Scientist: The target is a MazF toxin from Euryarchaeota, annotated as a transcriptional modulator of MazE, and the binder is a nanobody.

Target sequence: MIIEQRDIVLIHFPFTDLSRTKKRPVLVVSSDEFNRLSEDVIVVQITSNLRSGFEEYNVRISNDDLEICYGKPIIPSIVKPYIIFSLDKGLIIKKIGKLNEDKFREVLEKLKEVIFPQ

Starting design: QVQLVESVGGLVQPGDSLRLSCAASGPTSRIYATAWFRQVPGKEREFVSHINRDGTTDYADSVEGRFTISRDSAKRTVYLQMNTLAPEDTAAYYCAATLDDVIQTWDQEYWDSWGQGTLVTVSS

Backbone model:
Amino acid sequence: MIIEQRDIVLIHFPFTDLSRTKKRPVLVVSSDEFNRLSEDVIVVQITSNLRSGFEEYNVRISNDDLEICYGKPIIPSIVKPYIIFSLDKGLIIKKIGKLNEDKFREVLEKLKEVIFPQ
Amino acid sequence: QVQLVESVGGLVQPGDSLRLSCAASGPTSRIYATAWFRQVPGKEREFVSHINRDGTTDYADSVEGRFTISRDSAKRTVYLQMNTLAPEDTAAYYCAATLDDVIQTWDQEYWDSWGQGTLVTVSS
Repeated sequence: MIIEQRDIVLIHFPFTDLSRTKKRPVLVVSSDEFNRLSEDVIVVQITSNLRSGFEEYNVRISNDDLEICYGKPIIPSIVKPYIIFSLDKGLIIKKIGKLNEDKFREVLEKLKEVIFPQ
Repeated sequence: QVQLVESVGGLVQPGDSLRLSCAASGPTSRIYATAWFRQVPGKEREFVSHINRDGTTDYADSVEGRFTISRDSAKRTVYLQMNTLAPEDTAAYYCAATLDDVIQTWDQEYWDSWGQGTLVTVSS
């Protein structure tokens, strides 16, 4: 499975409690150049809980923001650029879709705001 | 392990209303979302509605405006109020729950727990 920047993917996300397998949607933010060289991708969390986290840093997405949608549409959701981690490609279950360039730029701008003083 | 039990469905006339309930037991505080699906024999289960932890709801186009999903957290029960029923609403109705965040609610693969289903028949 080839994973590209702006892909939205479903992943296995391990937990330590008694919960069963945890599946989470994430957005790939790492560049395609990095993705080709590494066994990992860099991702940010997606959630359908619109009130989660820090509103001022959340990016709202909907199915209209997908350049590509594999299978069923997504519901209104948020990207949390401040929840960022490295993910082994082997933990990717499937592609959900690909975020369009305009909305992805918005995600990168929020990520910049989280990391750099303004 | 979350367990789900649907209320008894029924036989109704076109234009009637019916309310289904889905009672949850087990570690219900871990439920992230609860949904209703329905299945006509010979077809795949189709999404009807969901409600997530924060109260956000979503509906299939075919039921929007007629059906309402709601939750009574004290009773650990989710309801589906079905108004203006039509013969095309005849199906087995299933309650489902997930412990995980789902952004493709229409896809039955993401739902971890399922009830046994209850038959709703709208006479033609």

How does this design sit on MazF?

Colleague: Mostly through CDR3. Numbering each chain sequentially, with no antibody scheme, the binder's Ile103 nestles among the target's Pro25, Ile46, Ile74 and Ile96. Beside it, Gln104 hydrogen-bonds to the target backbone, and Asp107 forms a salt bridge with target Lys94. The binder's Tyr32 in CDR1, Asn52 and Asp54 in CDR2, and Asp101 in CDR3 hydrogen-bond along the target stretch from Thr47 to Leu50. All structures and binding effects here are computed, not measured, and may be mistaken.

Scientist: Taking that as the template, what happens to binding with Ile103Val?

Colleague: It likely goes down. Ile103 fills that hydrophobic patch and pairs its backbone with that of target Ile75. With valine, the candidate has no reliable placement on the target. Valine is one carbon smaller, so it may fill the patch less well.

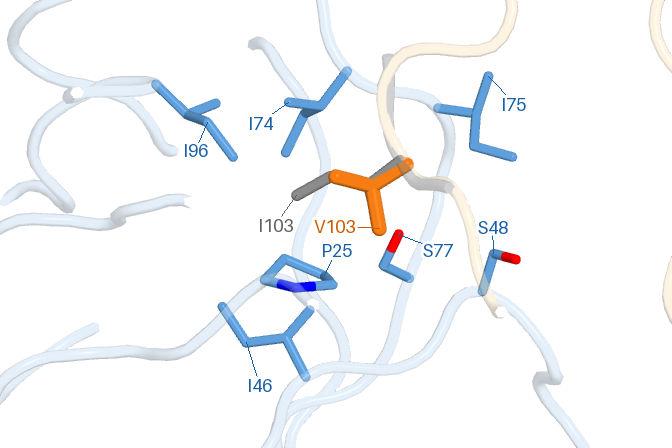
Ile103Val is shown with the old side chain gray, the new one orange, and target residues including Pro25, Ile46, Ile74 and Ile96 blue. In every panel, a dashed line is a polar contact in that particular model; a bond that most other predictions lack is treated as absent in the text.

Scientist: Summarise the consequence of Asp54Asn.

Colleague: Essentially unaltered predicted binding, so the template stays. Asp54 rests against target Asn49 and hydrogen-bonds to the Leu50 backbone. Asparagine keeps the packing and bonds to Asn49 instead, while the binder's Tyr32 loses its bond to target Thr47. A neutral polar group of similar size seems acceptable here.

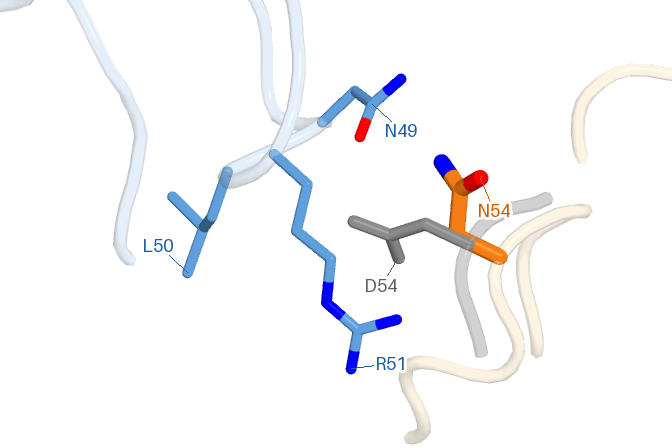
Asp54Asn is shown with target Asn49, Leu50 and Arg51.

Scientist: Is Ile103Thr an improvement?

Colleague: No, a large predicted regression. Isoleucine's snug hydrophobic packing gives way to a complex too uncertain to describe. Threonine is both shorter and more polar, and a hydroxyl is probably costly to bury among the target's proline and isoleucines.

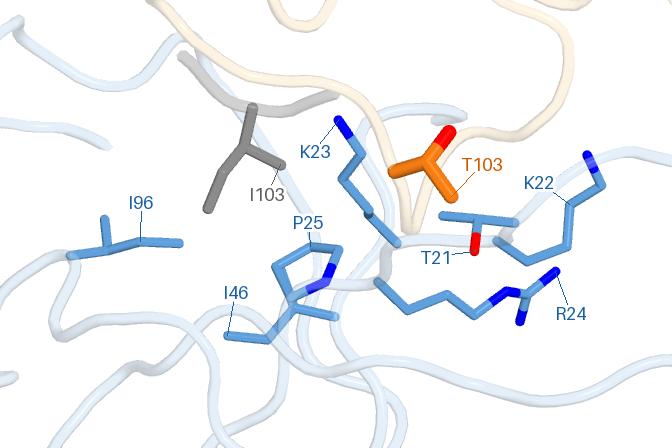
Ile103Thr is laid onto the template's pose, with target residues including Pro25, Ile46 and Ile96.

Scientist: I'm tempted to drop Trp106Ala. Would I miss a better binder?

Colleague: Yes, keep it: it is predicted to bind far better and becomes the template. Both side chains at this CDR3 position lie against target Lys72, so the contacts don't explain the gain. Possibly the bulky indole hinders the loop from settling.

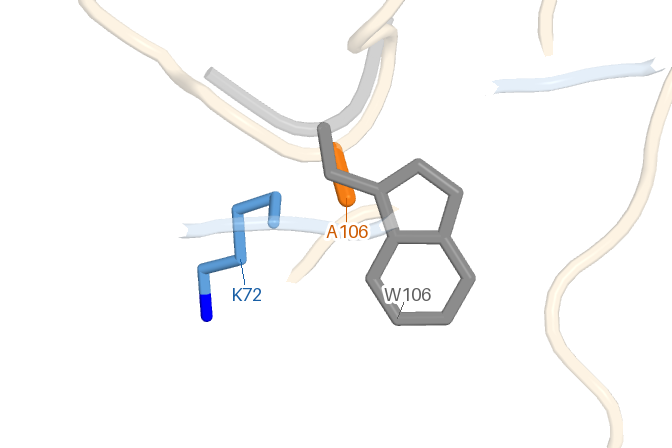
Trp106Ala is shown beside target Lys72.

Scientist: Does Thr56Ser compromise recognition of the target?

Colleague: No, modelled recognition is about the same, and the template keeps threonine. Either residue at this CDR2 position only grazes target Ser48, so threonine's extra methyl group appears to do little.

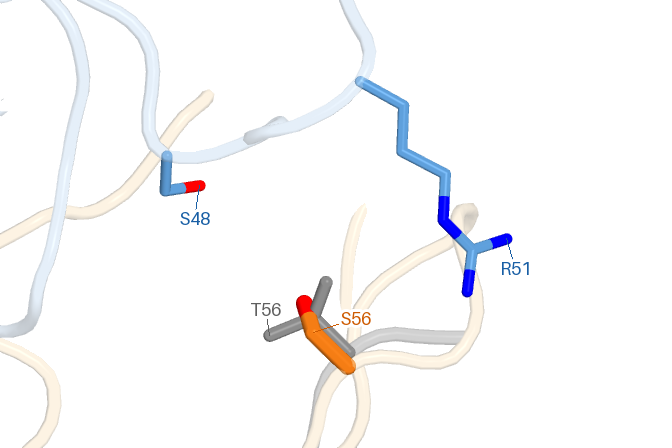
Thr56Ser is shown with target Ser48 and Arg51.

Scientist: How does His50Met compare with the template in affinity?

Colleague: It is predicted to fall short. Histidine and methionine alike make only glancing contact with target Ile75, which leaves the loss unexplained. Histidine might help support the binder's loops from its place in CDR2.

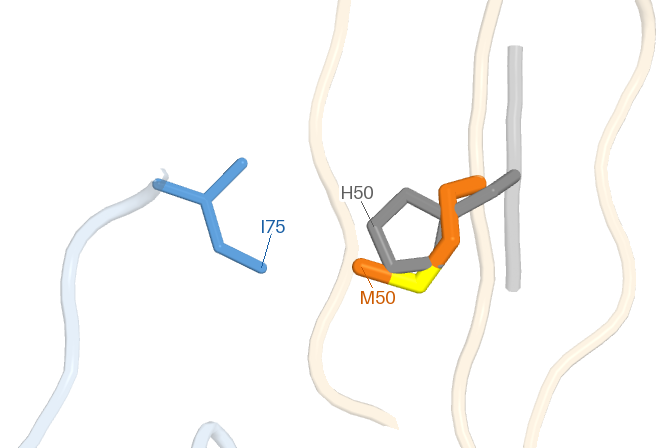
His50Met is shown near target Ile75.

Scientist: What happens when Arg30Lys and Ile103Ala come together?

Colleague: Binding likely drops sharply. In the template, Arg30 in CDR1 forms a salt bridge with target Asp17, and Ile103 occupies the hydrophobic patch. The candidate cannot be placed with confidence. Alanine leaving the patch underfilled would fit the other results at 103, but the effects of these mutations can't be separated.

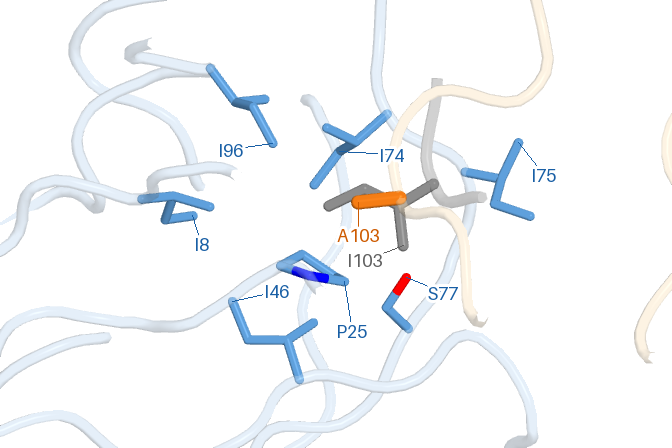
Ile103Ala is shown with target residues including Ile8, Pro25, Ile46, Ile74 and Ile96.

Scientist: Sum up the effect of Ala106Asp.

Colleague: Greatly reduced predicted binding. Aspartate still touches target Lys72 and adds a hydrogen bond to it through its own backbone, while the binder's Tyr32 and Asn52 gain bonds to target Asn49. However, the binder's Asp107 stops packing against Lys72. Another negative charge beside Asp107 may unsettle the loop, even with a lysine nearby.

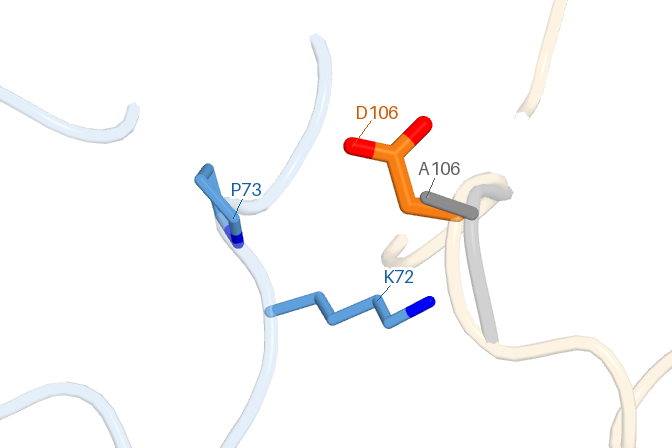
Ala106Asp is shown with target Lys72 and Pro73.

Scientist: Does Gln104Val improve binding?

Colleague: No, the prediction is a large regression. Gln104 hydrogen-bonds to the backbone of target Tyr70 and Lys72 and leans on Ile74 and Ile96. With valine, no dependable binding arrangement emerges. It has neither glutamine's reach nor its amide, which suggests that those bonds help anchor CDR3.

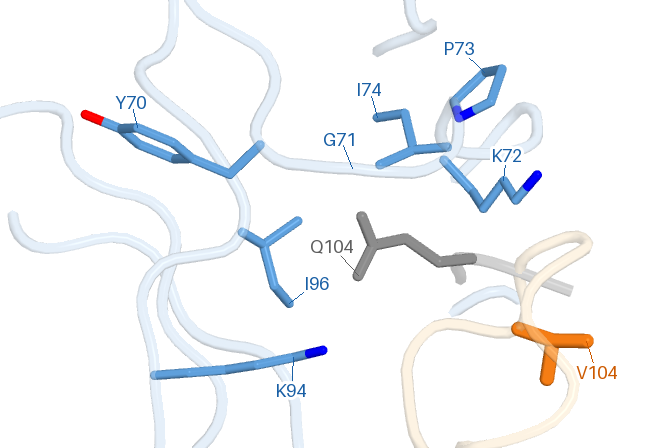
Gln104Val is laid onto the template's pose, with target residues including Tyr70, Lys72, Ile74 and Ile96.

Scientist: Would skipping Val102Thr mean missing a better binder?

Colleague: No, drop it; predicted binding declines. Both residues at this CDR3 position merely brush target Ser48 and Ile75. The binder even gains contacts, from Tyr32 to target Asn49 and from Asp101 to target Arg24, so the interface offers no clear reason for the decline.

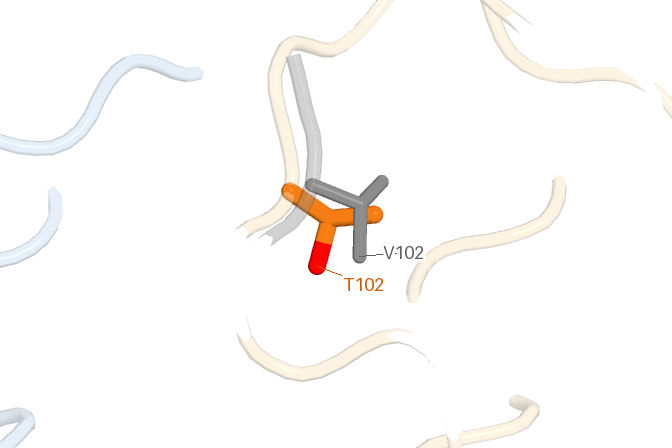
Val102Thr is shown with no target residue close enough to be drawn.

Scientist: Do Arg53Ser and Asp58Tyr together compromise recognition?

Colleague: No, predicted recognition improves, and both CDR2 mutations join Ala106 in the template. Arg53 has no consistent target contact, whereas serine hydrogen-bonds to target Asn49, as the binder's Tyr32 and Asn52 now do too. Asp58 hardly reaches target Ile75, whereas tyrosine lies against Ile75 and Pro76. Some contacts go, including a salt bridge from binder Glu109 to target Lys94. A small hydroxyl plausibly suits the polar site and a ring the nonpolar one, but neither mutation can be credited alone.

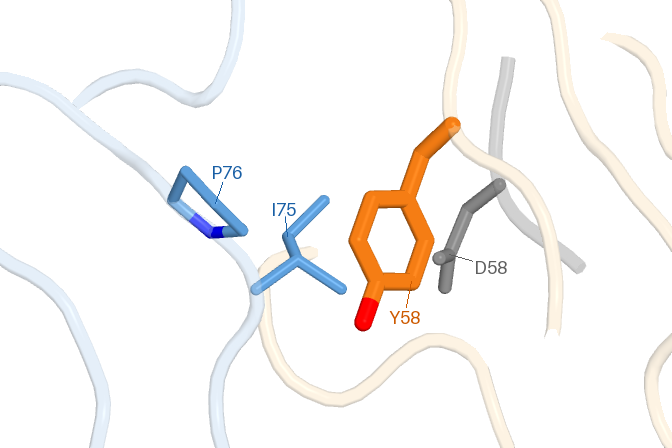
Asp58Tyr is shown with target Ile75 and Pro76.

Scientist: On this template, how does Thr56Ser compare in affinity?

Colleague: It is predicted to match closely, so threonine stays. Thr56 now hydrogen-bonds to the backbone of target Leu50 and packs against that residue. Serine keeps the bond without the packing, while other contacts come and go. Their shared hydroxyl may be enough.

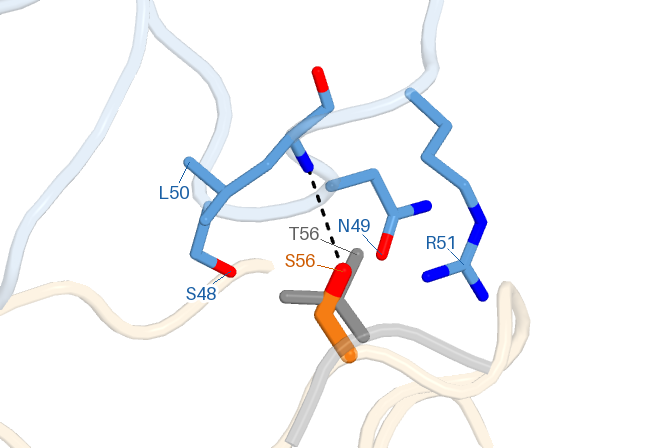
Thr56Ser is shown with target Ser48, Asn49, Leu50 and Arg51.

Scientist: What does Asp54Ile do to binding?

Colleague: It likely lowers it. Isoleucine still rests on target Asn49, and its backbone still bonds to target Arg51, but aspartate's side-chain bond to the Arg51 backbone is gone. The binder's Asn52 also loses its bonds to target Ser48, and Arg30 its salt bridge to target Asp17. A branched hydrophobic group seems to disturb this polar network.

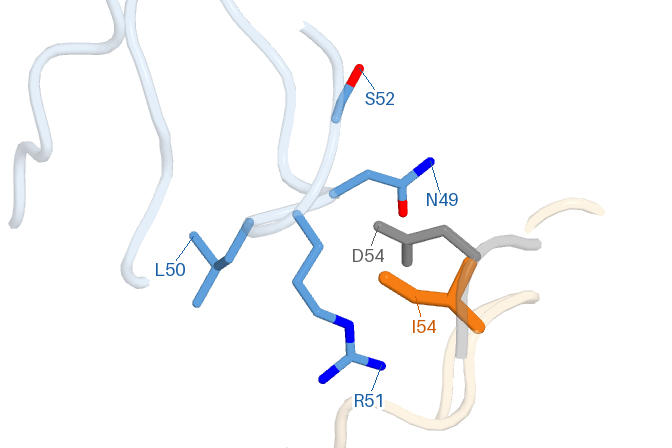
Asp54Ile is shown with target Asn49, Leu50, Arg51 and Ser52.

Scientist: Summarise the consequence of Asp100Gly.

Colleague: Little change in predicted binding, and it isn't carried forward. Asp100 in CDR3 forms salt bridges with target Arg20 and Lys23, while glycine only skims Lys22 and Lys23. Other contacts with Arg20 disappear too. The binder's Asp101 may compensate by gaining a backbone bond with target Lys23 and packing against Pro25.

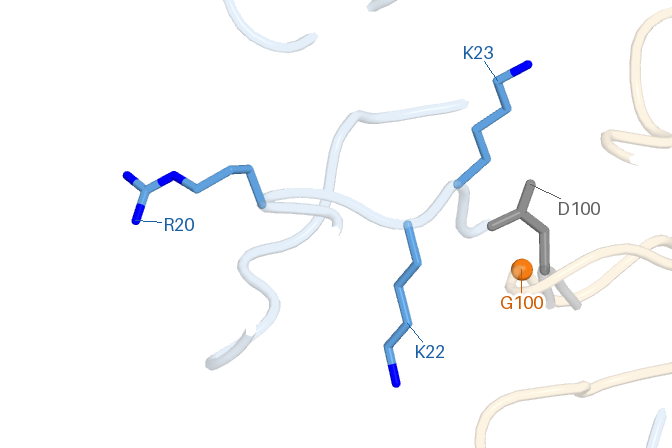
Asp100Gly is shown with target Arg20, Lys22 and Lys23.

Scientist: Is Asp54Lys an improvement?

Colleague: No, predicted binding is far worse. Lysine keeps the packing against target Asn49 but loses the hydrogen bonds with Arg51, and the binder's Tyr32 lets go of target Thr47 and Asn49. A long, positive side chain probably sits poorly near Arg51, at a position that accepts the shorter, neutral asparagine in the starting design.

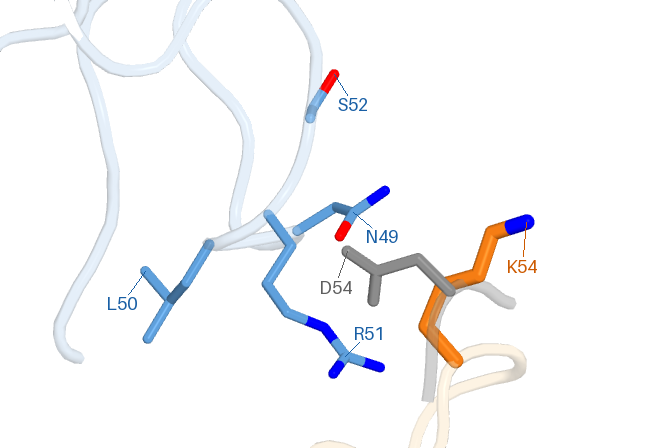
Asp54Lys is shown with target Asn49, Leu50, Arg51 and Ser52.

Scientist: If I leave out Asp101Gln, do I miss a better binder?

Colleague: No, it is expected to bind about the same, so the template stands. Asp101 has a salt bridge with target Arg24 and hydrogen bonds to Thr47 and Ser48. Glutamine instead packs against Arg24 and pairs backbones with target Lys23. The binder's Tyr32 picks up bonds to Ser48, perhaps evening out the exchange.

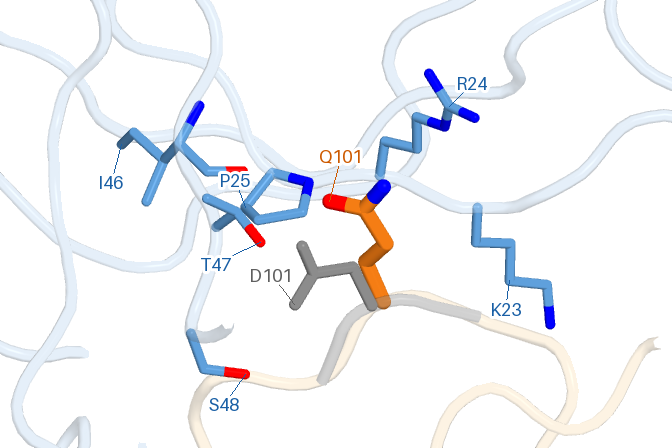
Asp101Gln is shown with target residues including Lys23, Arg24, Thr47 and Ser48.

Scientist: Does Thr105Val compromise recognition?

Colleague: No, modelled recognition improves, and this candidate becomes the template. Both residues at this CDR3 position press against target Ile75. Valine replaces a hydroxyl with a methyl in nearly the same shape, which probably suits that nonpolar neighbour. The binder's Asp107 also regains contact with target Lys72, though Asp100 loses its salt bridge to target Lys23.

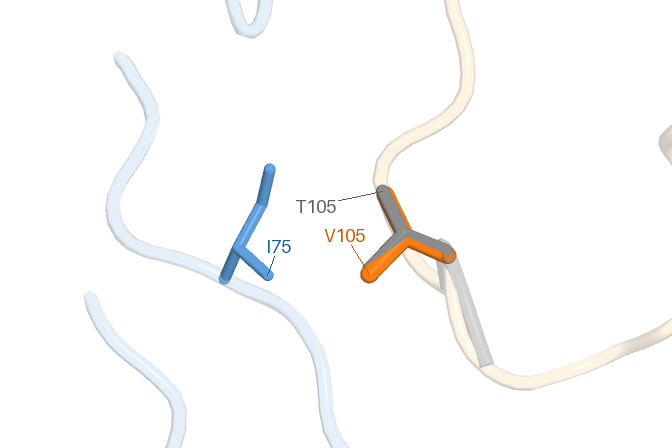
Thr105Val is shown beside target Ile75.

Scientist: How does Asn52Asp compare with the template?

Colleague: Its predicted affinity falls short. Asn52 hydrogen-bonds to target Ser48 and Asn49, including the Ser48 backbone, whereas aspartate scarcely meets Asn49. The binder's Tyr32 and Ser53 lose their bonds to Asn49 as well, although Asp54 gains one. A carboxylate cannot donate hydrogen bonds as an amide does, which may loosen the network.

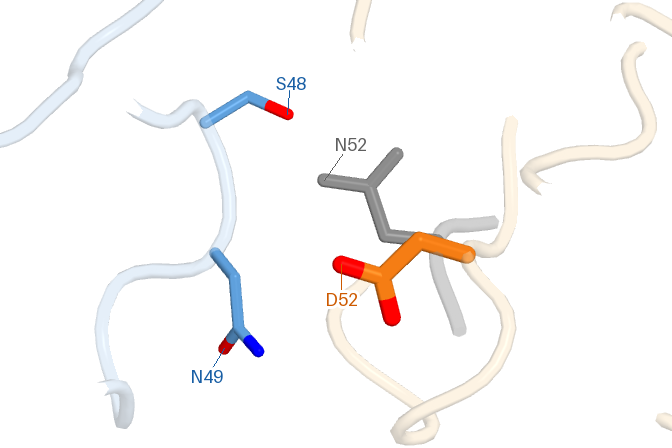
Asn52Asp is shown with target Ser48 and Asn49.

Scientist: Which design comes out best overall?

Colleague: The one carrying Arg53Ser, Asp58Tyr, Thr105Val and Trp106Ala. It is predicted to bind far better than the starting design, with a confidently modelled interface.

Final design: QVQLVESVGGLVQPGDSLRLSCAASGPTSRIYATAWFRQVPGKEREFVSHINSDGTTYYADSVEGRFTISRDSAKRTVYLQMNTLAPEDTAAYYCAATLDDVIQVADQEYWDSWGQGTLVTVSS

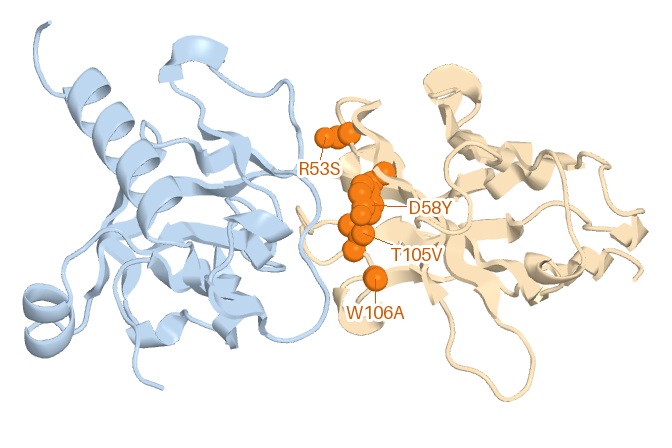
The whole final complex is shown with the target pale blue, the binder pale orange, and the side chains that differ from the start as orange spheres.

Scientist: So what does this target want from a binder?

Colleague: In CDR3, the predictions favor isoleucine at 103 to fill the target's hydrophobic patch and glutamine at 104 to reach the target backbone at Tyr70 and Lys72. They also favor nonpolar valine at 105, against target Ile75, and small, uncharged alanine at 106.

In CDR2, they favor compact polar residues facing the target's Ser48 to Arg51 loop: asparagine at 52, and aspartate or possibly asparagine at 54, working alongside Tyr32 from CDR1. Ser53 and Tyr58 are favored as a pair, with the ring covering target Ile75 and Pro76.

The binder appears to tolerate serine at 56, glycine at 100 or glutamine at 101, so not every modelled salt bridge is needed. The predictions argue against shrinking 103 or making it polar, valine at 104, tryptophan or aspartate at 106, aspartate at 52, and isoleucine or lysine at 54. They also favor keeping His50 and Val102, even though these make little contact with the target.